Student: The target is a tyrosine specific protein phosphatases domain-containing protein from Mycobacterium.

Target sequence: MQGFASQRSIMYGNIPIRVATVGQLASVPSSVEGARAFMERVYRQLVETHGPQLAAAISALDSPSPIGVGCAAGKDRTGVLIALLHETLGVPREVALAEYLRCAPDPALVGDRLVRLMPAGYRVTPGFRCILEPRPDALLAALTWIDDTHDGVEGYLTTVGVAPATIKRLRRTMVRPPDAPQAG

Starting minibinder: PREIIVFHSFLEQLEYYRDKGKLDFTDEELEEIAEKFDKILEENGYDPDVLWVMTEEEFLEFVKEILSR

Computed backbone of the complex, before any changes:
């Protein structure tokens, strides 16, 4: 079983970050303010301690084939990954944050998946509801940490393992030139 | 890559490929496949918010593996 689910695909998604495990869900503060601070720590920990896993994921995007990226809820790990990619490609930060918000999944769907991980009879708190929403404040906290500790996102990515040639190829293949339109 | 598509669930990616004509399953069958994926993650102790990065070929092969159980 592990061989089927885990080899190449799960390796990219097997970043050991527990944003929504049963144990971490029980630790989410019940207040909105506490939950926001909790999510800022989670996003910061993702970039601070799991850089090599993010580097592997970014590097996997350097492929001649179309790529699907996802996660079980598609909010935090996917959101950070795509934001790092956007900044690497030269997207202004405010645009990258807006795209993070726009692409976020329906909080009700996130809630349905996360509640199944909780003990029977668990009562949803305002803090729990808070973490179902996309948290641009948490994403910004992670990006600010990168700015403060590295030479921006590109410097961060090269430090944690993305080859400079990979970044150049991503820019060449993903930054759309204003060239001639395709005949229909 | 020529294209990066973000999916918010395994079911969403299954539906995408069914709509492209790459999978021939009913809504009910796609939901069953997604439930099997969730069980595989649970049985292997993975966080339900697992990140995956797959080409079309890799994804379709993975679906075949799920169905072969």
């Amino acid at each position: 079983m592990q061989g089927f689910a885990s080899q190449r695909s799960i390796m990219y998604g097997n970043i050991p970050i527990r944003v929504a495990t049963v144990g971490q869900l029980a630790s989410v503060p019940s207040s909105v303010e506490g939950a926001r601070a909790f999510m800022e720590r989670v996003y910061r920990q993702l970039v601070e301690t799991h850089g090599p896993q993010l580097a592997a994921a970014i590097s996997a995007l350097d492929s001649p084939s179309p790529i699907g990226v996802g996660c079980a809820a598609g909010k935090d790990r996917t959101g950070v990954l795509i934001a790092l990619l956007h900044e690497t490609l030269g997207v202004p930060r405010e645009v990258a944050l807006a795209e993070y918000l726009r692409c976020a999944p329906d909080p009700a769907l996130v809630g349905d998946r996360l509640v199944r991980l909780m003990p029977a009879g668990y009562r949803v708190t305002p803090g729990f509801r808070c973490i179902l929403e996309p948290r641009p404040d948490a994403l910004l906290a992670a990006l600010t940490w990168i700015d403060d500790t590295h030479d921006g996102v590109e410097g961060y990515l090269t430090t944690v393992g993305v080859a400079p040639a990979t970044i150049k190829r991503l820019r060449r293949t993903m930054v759309r030139p204003p060239d001639a339109p395709q005949a229909g | 890559p020529r294209e990066i598509i973000v999916f918010h669930s395994f079911l969403e990616q299954l539906e995408y490929y069914r709509d492209k004509g790459k999978l021939d399953f009913t809504d009910e069958e796609l939901e069953e496949i997604a439930e099997k994926f969730d069980k595989i993650l649970e049985e292997n102790g993975y966080d339900p918010d697992v990140l995956w990065v797959m080409t079309e070929e890799e994804f379709l092969e993975f679906v075949k593996e799920i169905l072969s159980r």

All structures and binding outcomes here are computed predictions, not measurements.

Round 1 makes the binder mutations R2P and V6R. What happens?

Tutor: Loop residue R2 grazes target P64 and S65, while V6, in the first strand, rests on target T78 and I82. The mutant is predicted to bind more tightly and becomes the working design. P2 settles against P64 and S65, and R6 adds target C103 to valine's contacts. Proline's rigidity or arginine's reach could be responsible.

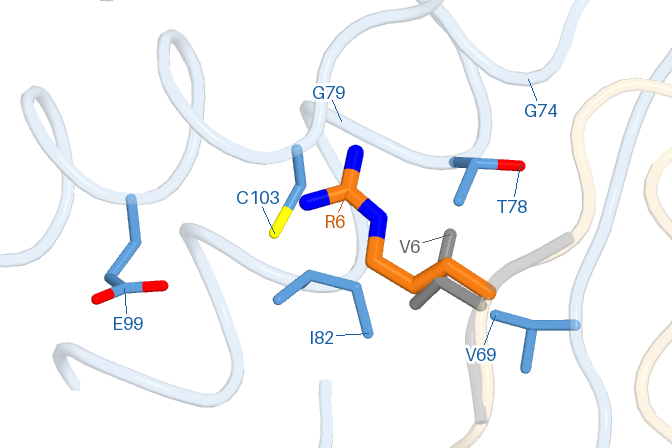
V6R near target T78, I82 and C103, with the old side chain gray, the new one orange and target residues blue. Throughout, dashed lines are the polar contacts of just the one model drawn; the description keeps to bonds found in a majority of the models.

Student: What about P1G with W52F in round 2?

Tutor: P1 lies against target R176. W52, in the second strand, covers target N14, V69, G70 and C71. Computed binding goes down. G1 only brushes target T173, and F52 keeps the backbone hydrogen bond to G70 but loses N14 and C71. The smaller ring may cover too little surface, though glycine could contribute.

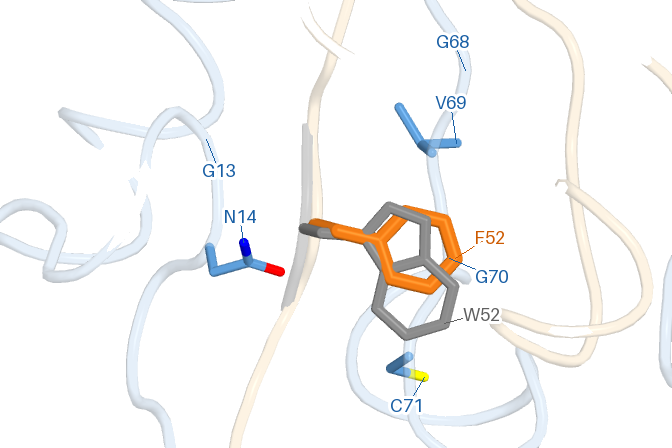
W52F beside target N14, V69, G70 and C71.

Student: Round 3 tries V53A and R69E.

Tutor: V53 nestles among target A57, A60, L61 and V69, and the binder's terminal R69 touches target I10. The calculation disfavors the pair. A53 makes only a backbone hydrogen bond to target N14, and E69 skims target M1. Alanine is probably too short for that hydrophobic patch, although the charge reversal may also matter.

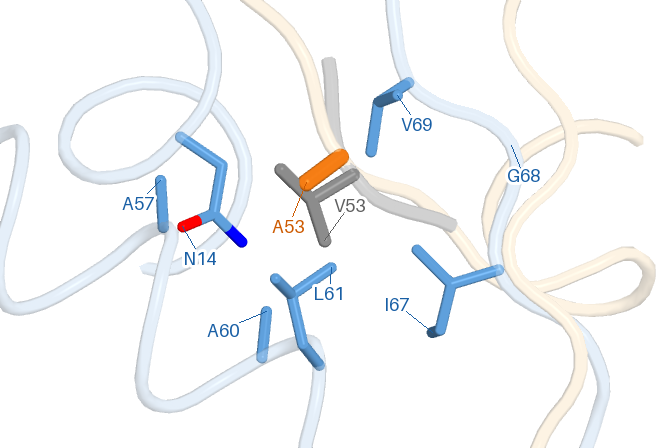
V53A near target A57, A60, L61 and V69.

Student: And F37R with D49S in round 4?

Tutor: F37, in the second helix, grazes target N14. Loop residue D49 forms a salt bridge with target R18 and a backbone bond with I17. This version is superior by the score, so both mutations join the working design. R37 has no lasting target contact, while S49 hydrogen-bonds to target R77 through backbone and side chain. A small polar residue may seat the loop better, but its share of the gain is unknown.

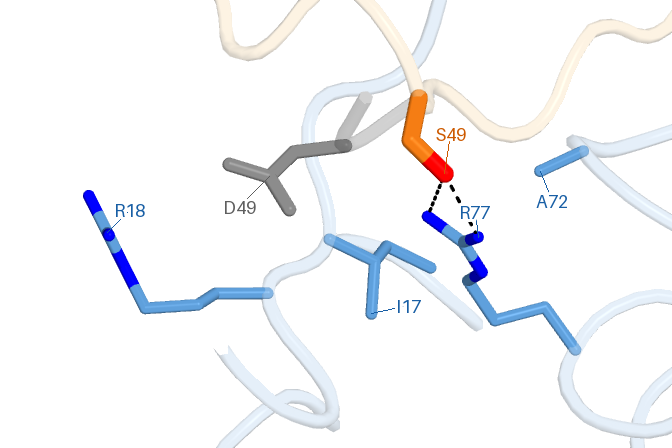
D49S with target I17, R18 and R77.

Student: Round 5 brings R6L and S9D.

Tutor: R6 lies along target I82 and C103, and S9 lightly touches target C71, A72 and R113. Computed binding falls sharply. Yet L6 keeps both contacts, and D9 gains a salt bridge to R113. Binder W52 and V53 lose target V69 and L61 respectively, so disturbed packing might outweigh the new charge pair.

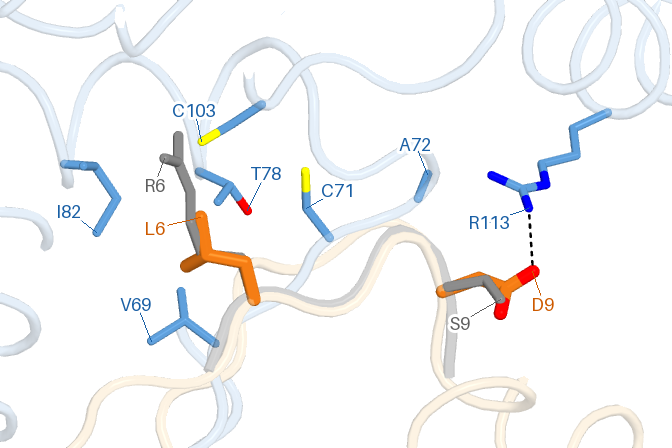
R6L and S9D near target I82, C103 and R113.

Student: How do P1Q and H8D fare in round 6?

Tutor: P1 now only skims target T173, M174 and R176. H8, just past the first strand, sits against target G74 and P105, hydrogen-bonds to the backbone of C103, and uses its own backbone to bond with R113. The mutant is predicted to bind more weakly. Q1 brushes T173, and D8 retains only the R113 bond. Losing histidine's combination of ring packing and hydrogen bonding is the likelier cause.

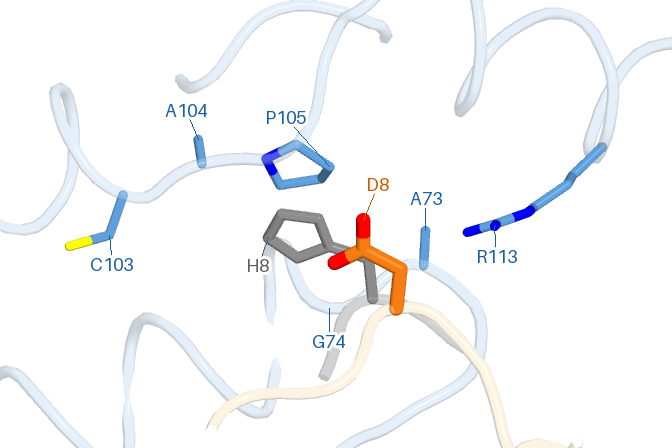
H8D among target G74, C103, P105 and R113.

Student: Round 7 pairs I5R with Y46L.

Tutor: I5 makes backbone bonds with target I67 and V69, and loop residue Y46 rests on target M11, N14 and P16. Computed binding is about level, and the working design stays. R5 preserves the strand pairing, which needs only its backbone. L46 keeps just P16, suggesting that tyrosine's other contacts are dispensable here.

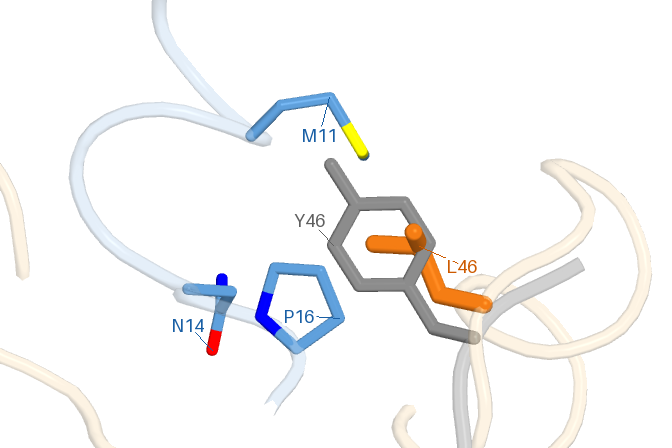
Y46L beside target M11, N14 and P16.

Student: What do F7W and L51F do in round 8?

Tutor: F7 lies on target G68 and pairs its backbone with V69. L51 touches target I17, R77 and L81, with a backbone bond to I15. The calculation strongly disfavors the change. W7 keeps the same contacts, while F51 spreads onto target I15, A57, V69, G70 and C71. Binder W52 and V53 again lose V69 and L61, so the added bulk may crowd out existing packing.

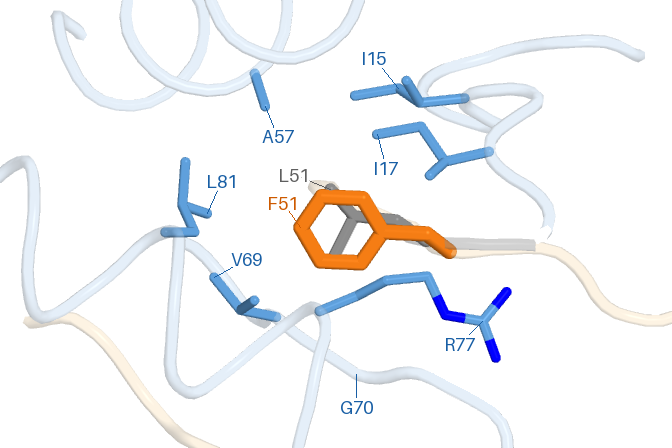
L51F among target I15, I17, A57, V69, R77 and L81.

Student: Round 9 has I40L and V53Y.

Tutor: I40, in the second helix, grazes target I10. V53 fits among target I15, A57, A60, L61 and V69. The result is inferior by the score. L40 sits more fully on I10, but Y53 gives up L61 and V69 and leans on target G13. Considering alanine too, this site seems to need a close match in size and shape.

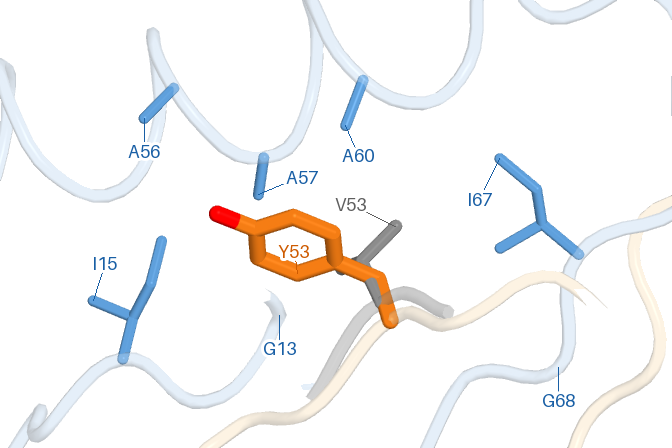
V53Y near target G13, I15, A57 and A60.

Student: What of E58I and R69N in round 10?

Tutor: E58, in the third helix, brushes target Y12, and binder R69 now has no persistent contact. Computed binding hardly moves, so neither is kept. I58 rests against Y12, while N69 stays unengaged. That extra hydrophobic contact appears to be worth little.

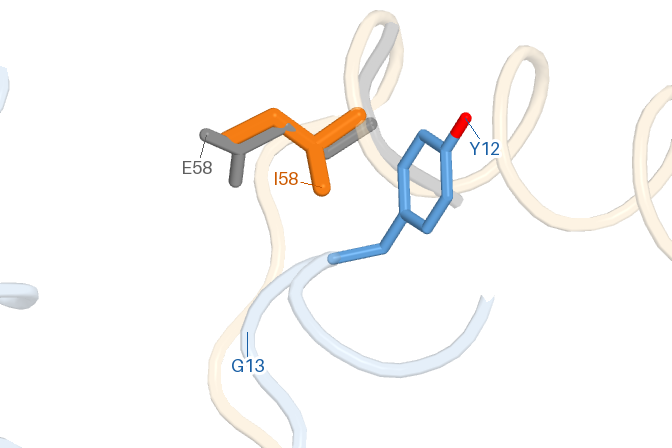
E58I beside target Y12 and G13.

Student: Round 11 combines P1G and M54Q.

Tutor: P1 has its faint contacts around target T173. M54, in the second strand, touches target G13 and pairs its backbone with G68. The calculation shows no real preference, leaving the working design unchanged. G1 brushes T173, and Q54 keeps methionine's contacts while adding a hydrogen bond to target Y12's backbone. Glycine's apparent harmlessness here points toward W52F as the cost in round 2.

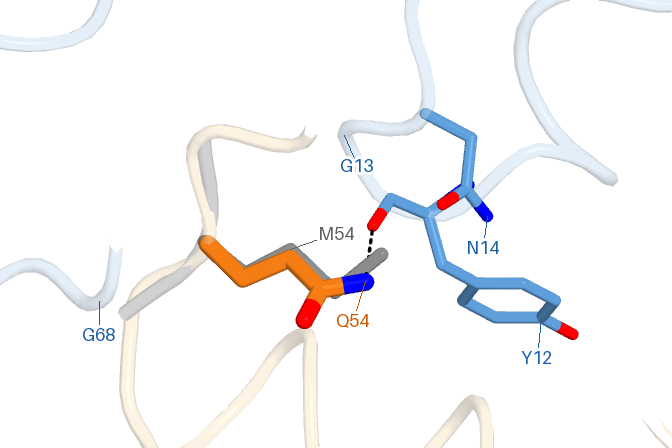
M54Q with target Y12, G13 and G68.

Student: And Y46M with V53L in round 12?

Tutor: Y46 covers target M11, N14 and P16, while V53 fills its hydrophobic patch and makes a backbone bond with target G13. This design is predicted to bind far more weakly. The binder shifts position, M46 meets target A5 instead, and L53 keeps only A57 and V69 from the patch, its backbone now bonding to target Y12. Since position 46 tolerated leucine earlier, I suspect the loss of valine's compact, branched shape.

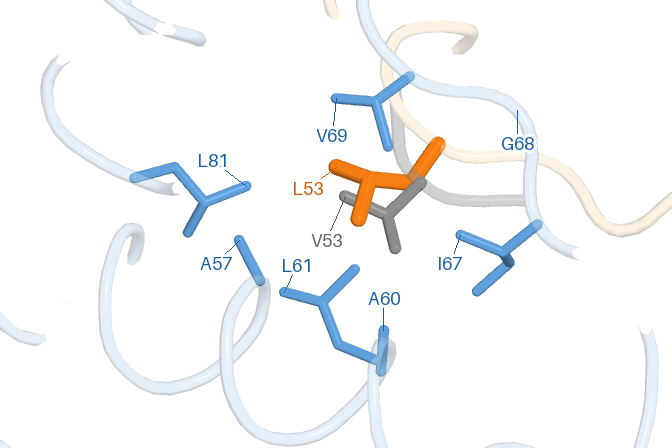
V53L near target A57, A60, L61 and V69.

Student: Round 13 introduces E3P and N44K.

Tutor: E3, just before the first strand, has a backbone bond with target I67. N44, in the second helix, touches target M11. Computed binding drops steeply. P3 keeps the bond and adds target P66, but K44 makes no stable contact. The binder moves, with its L41 and V50 losing target N14. Either a stiffened strand entrance or the lost M11 contact might start that shift.

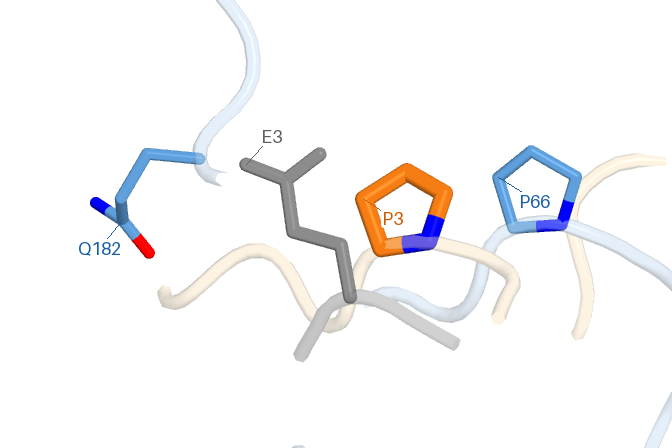
E3P beside target P66.

Student: How about S49W and M54G in round 14?

Tutor: S49 hydrogen-bonds to target R77, and M54 lies on target G13. The pair is inferior by the score. W49 reaches target A72 and L117 but loses the side-chain bond to R77, and G54 keeps only its backbone pairing. Binder W52 trades its packing on target V69, G70 and C71 for G13 and N14, perhaps drawn into the space methionine leaves.

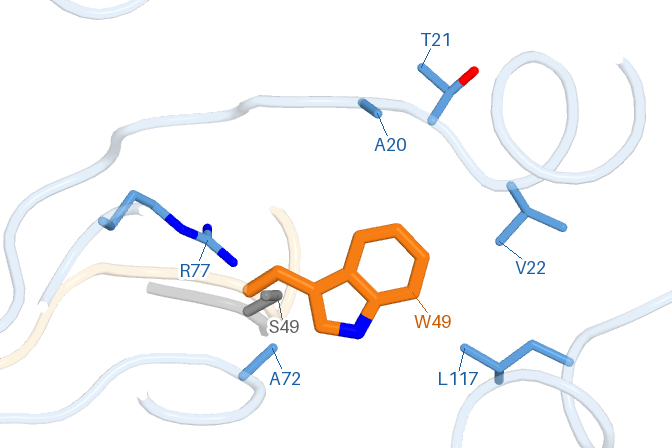
S49W near target A72, R77 and L117.

Student: Round 15 tries R6K and F7M.

Tutor: R6 contacts target I82 and C103, and F7 covers target G68. Predicted binding is weaker. K6 keeps both contacts but puts its positive charge near target R102, while M7 retains the backbone bond to target V69 and loses G68. Repulsion, loss of the flat ring, or both could explain it.

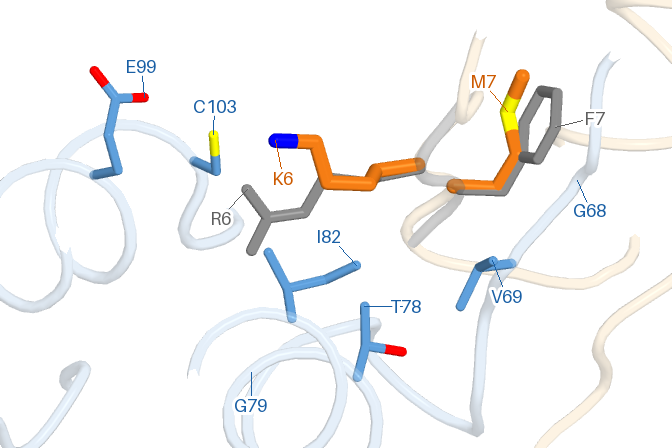
R6K and F7M near target G68, V69, I82 and C103.

Student: What happens with H8F and W52N in round 16?

Tutor: H8 packs and hydrogen-bonds between target G74, C103, P105 and R113, while W52 spans target V69, G70 and C71. The calculation disfavors these mutations. F8 touches target A73, G74 and P105 but makes neither hydrogen bond, and N52 keeps only its backbone bond to G70. Both losses plausibly matter, echoing the earlier changes at these positions.

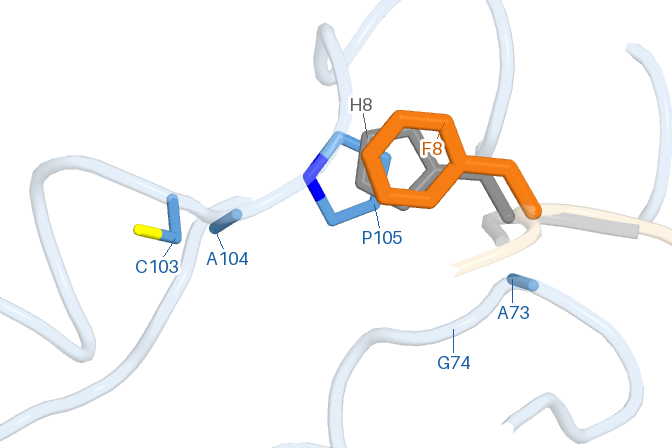
H8F among target A73, G74, C103 and P105.

Student: Round 17 makes P1L and E65Q.

Tutor: P1 skims target T173, M174 and R176, and E65, in the third helix, rests on target I10. Computed binding is essentially unchanged, so neither is adopted. L1 gains a backbone bond with T173 and packs against M174, while Q65 adds hydrogen bonds to the backbone of target R8 and I10. These peripheral additions seem to bring little.

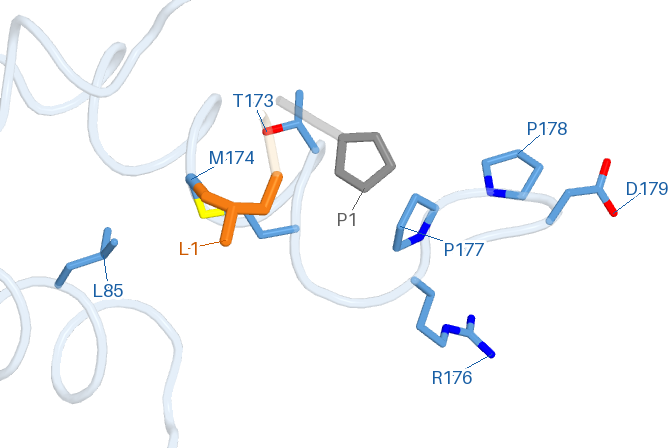
P1L near target T173, M174 and R176.

Student: Which design comes out best overall?

Tutor: The one from round 4, carrying R2P, V6R, F37R and D49S. It is predicted to bind far more tightly than the start, with a confidently modelled interface.

Final sequence: PPEIIRFHSFLEQLEYYRDKGKLDFTDEELEEIAEKRDKILEENGYDPSVLWVMTEEEFLEFVKEILSR

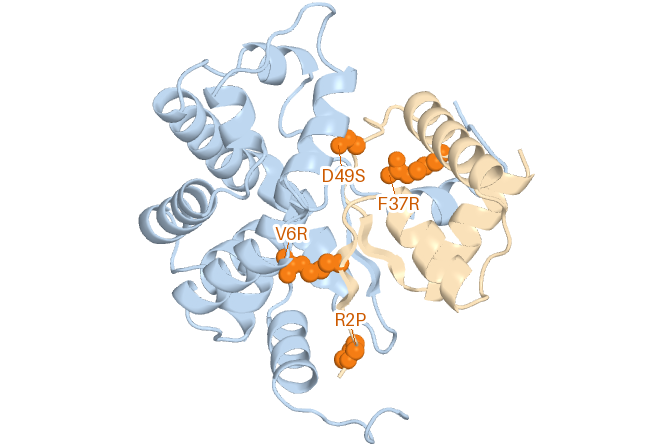
The final complex, with the target pale blue, the binder pale orange and side chains that differ from the start as orange spheres.

Student: So what does this target want from a binder?

Tutor: The predictions favor backbone pairing on both sides of the target strand from I67 to G70, through binder positions 3, 5 and 7 on one side and 52 and 54 on the other. Binder L51 and V53 also pair with target I15 and G13.

Mutations came in pairs, so side-chain preferences are inferences. The calculation favors compact valine at 53 for the patch around target A57, L61 and V69, broad tryptophan at 52, and histidine at 8 for both packing and hydrogen bonding. It also leans toward proline at 2, arginine at 6, phenylalanine at 7, leucine at 51 and a small polar residue at 49 facing target R77. Positions 1, 5, 58 and 65 look more permissive.

The predictions argue against resizing 53, shrinking 52, adding bulk at 7 and 51 together, stripping 54 to glycine, or combining proline at 3 with lysine at 44. New contacts, even a salt bridge, are not favored when they come at the expense of the central packing.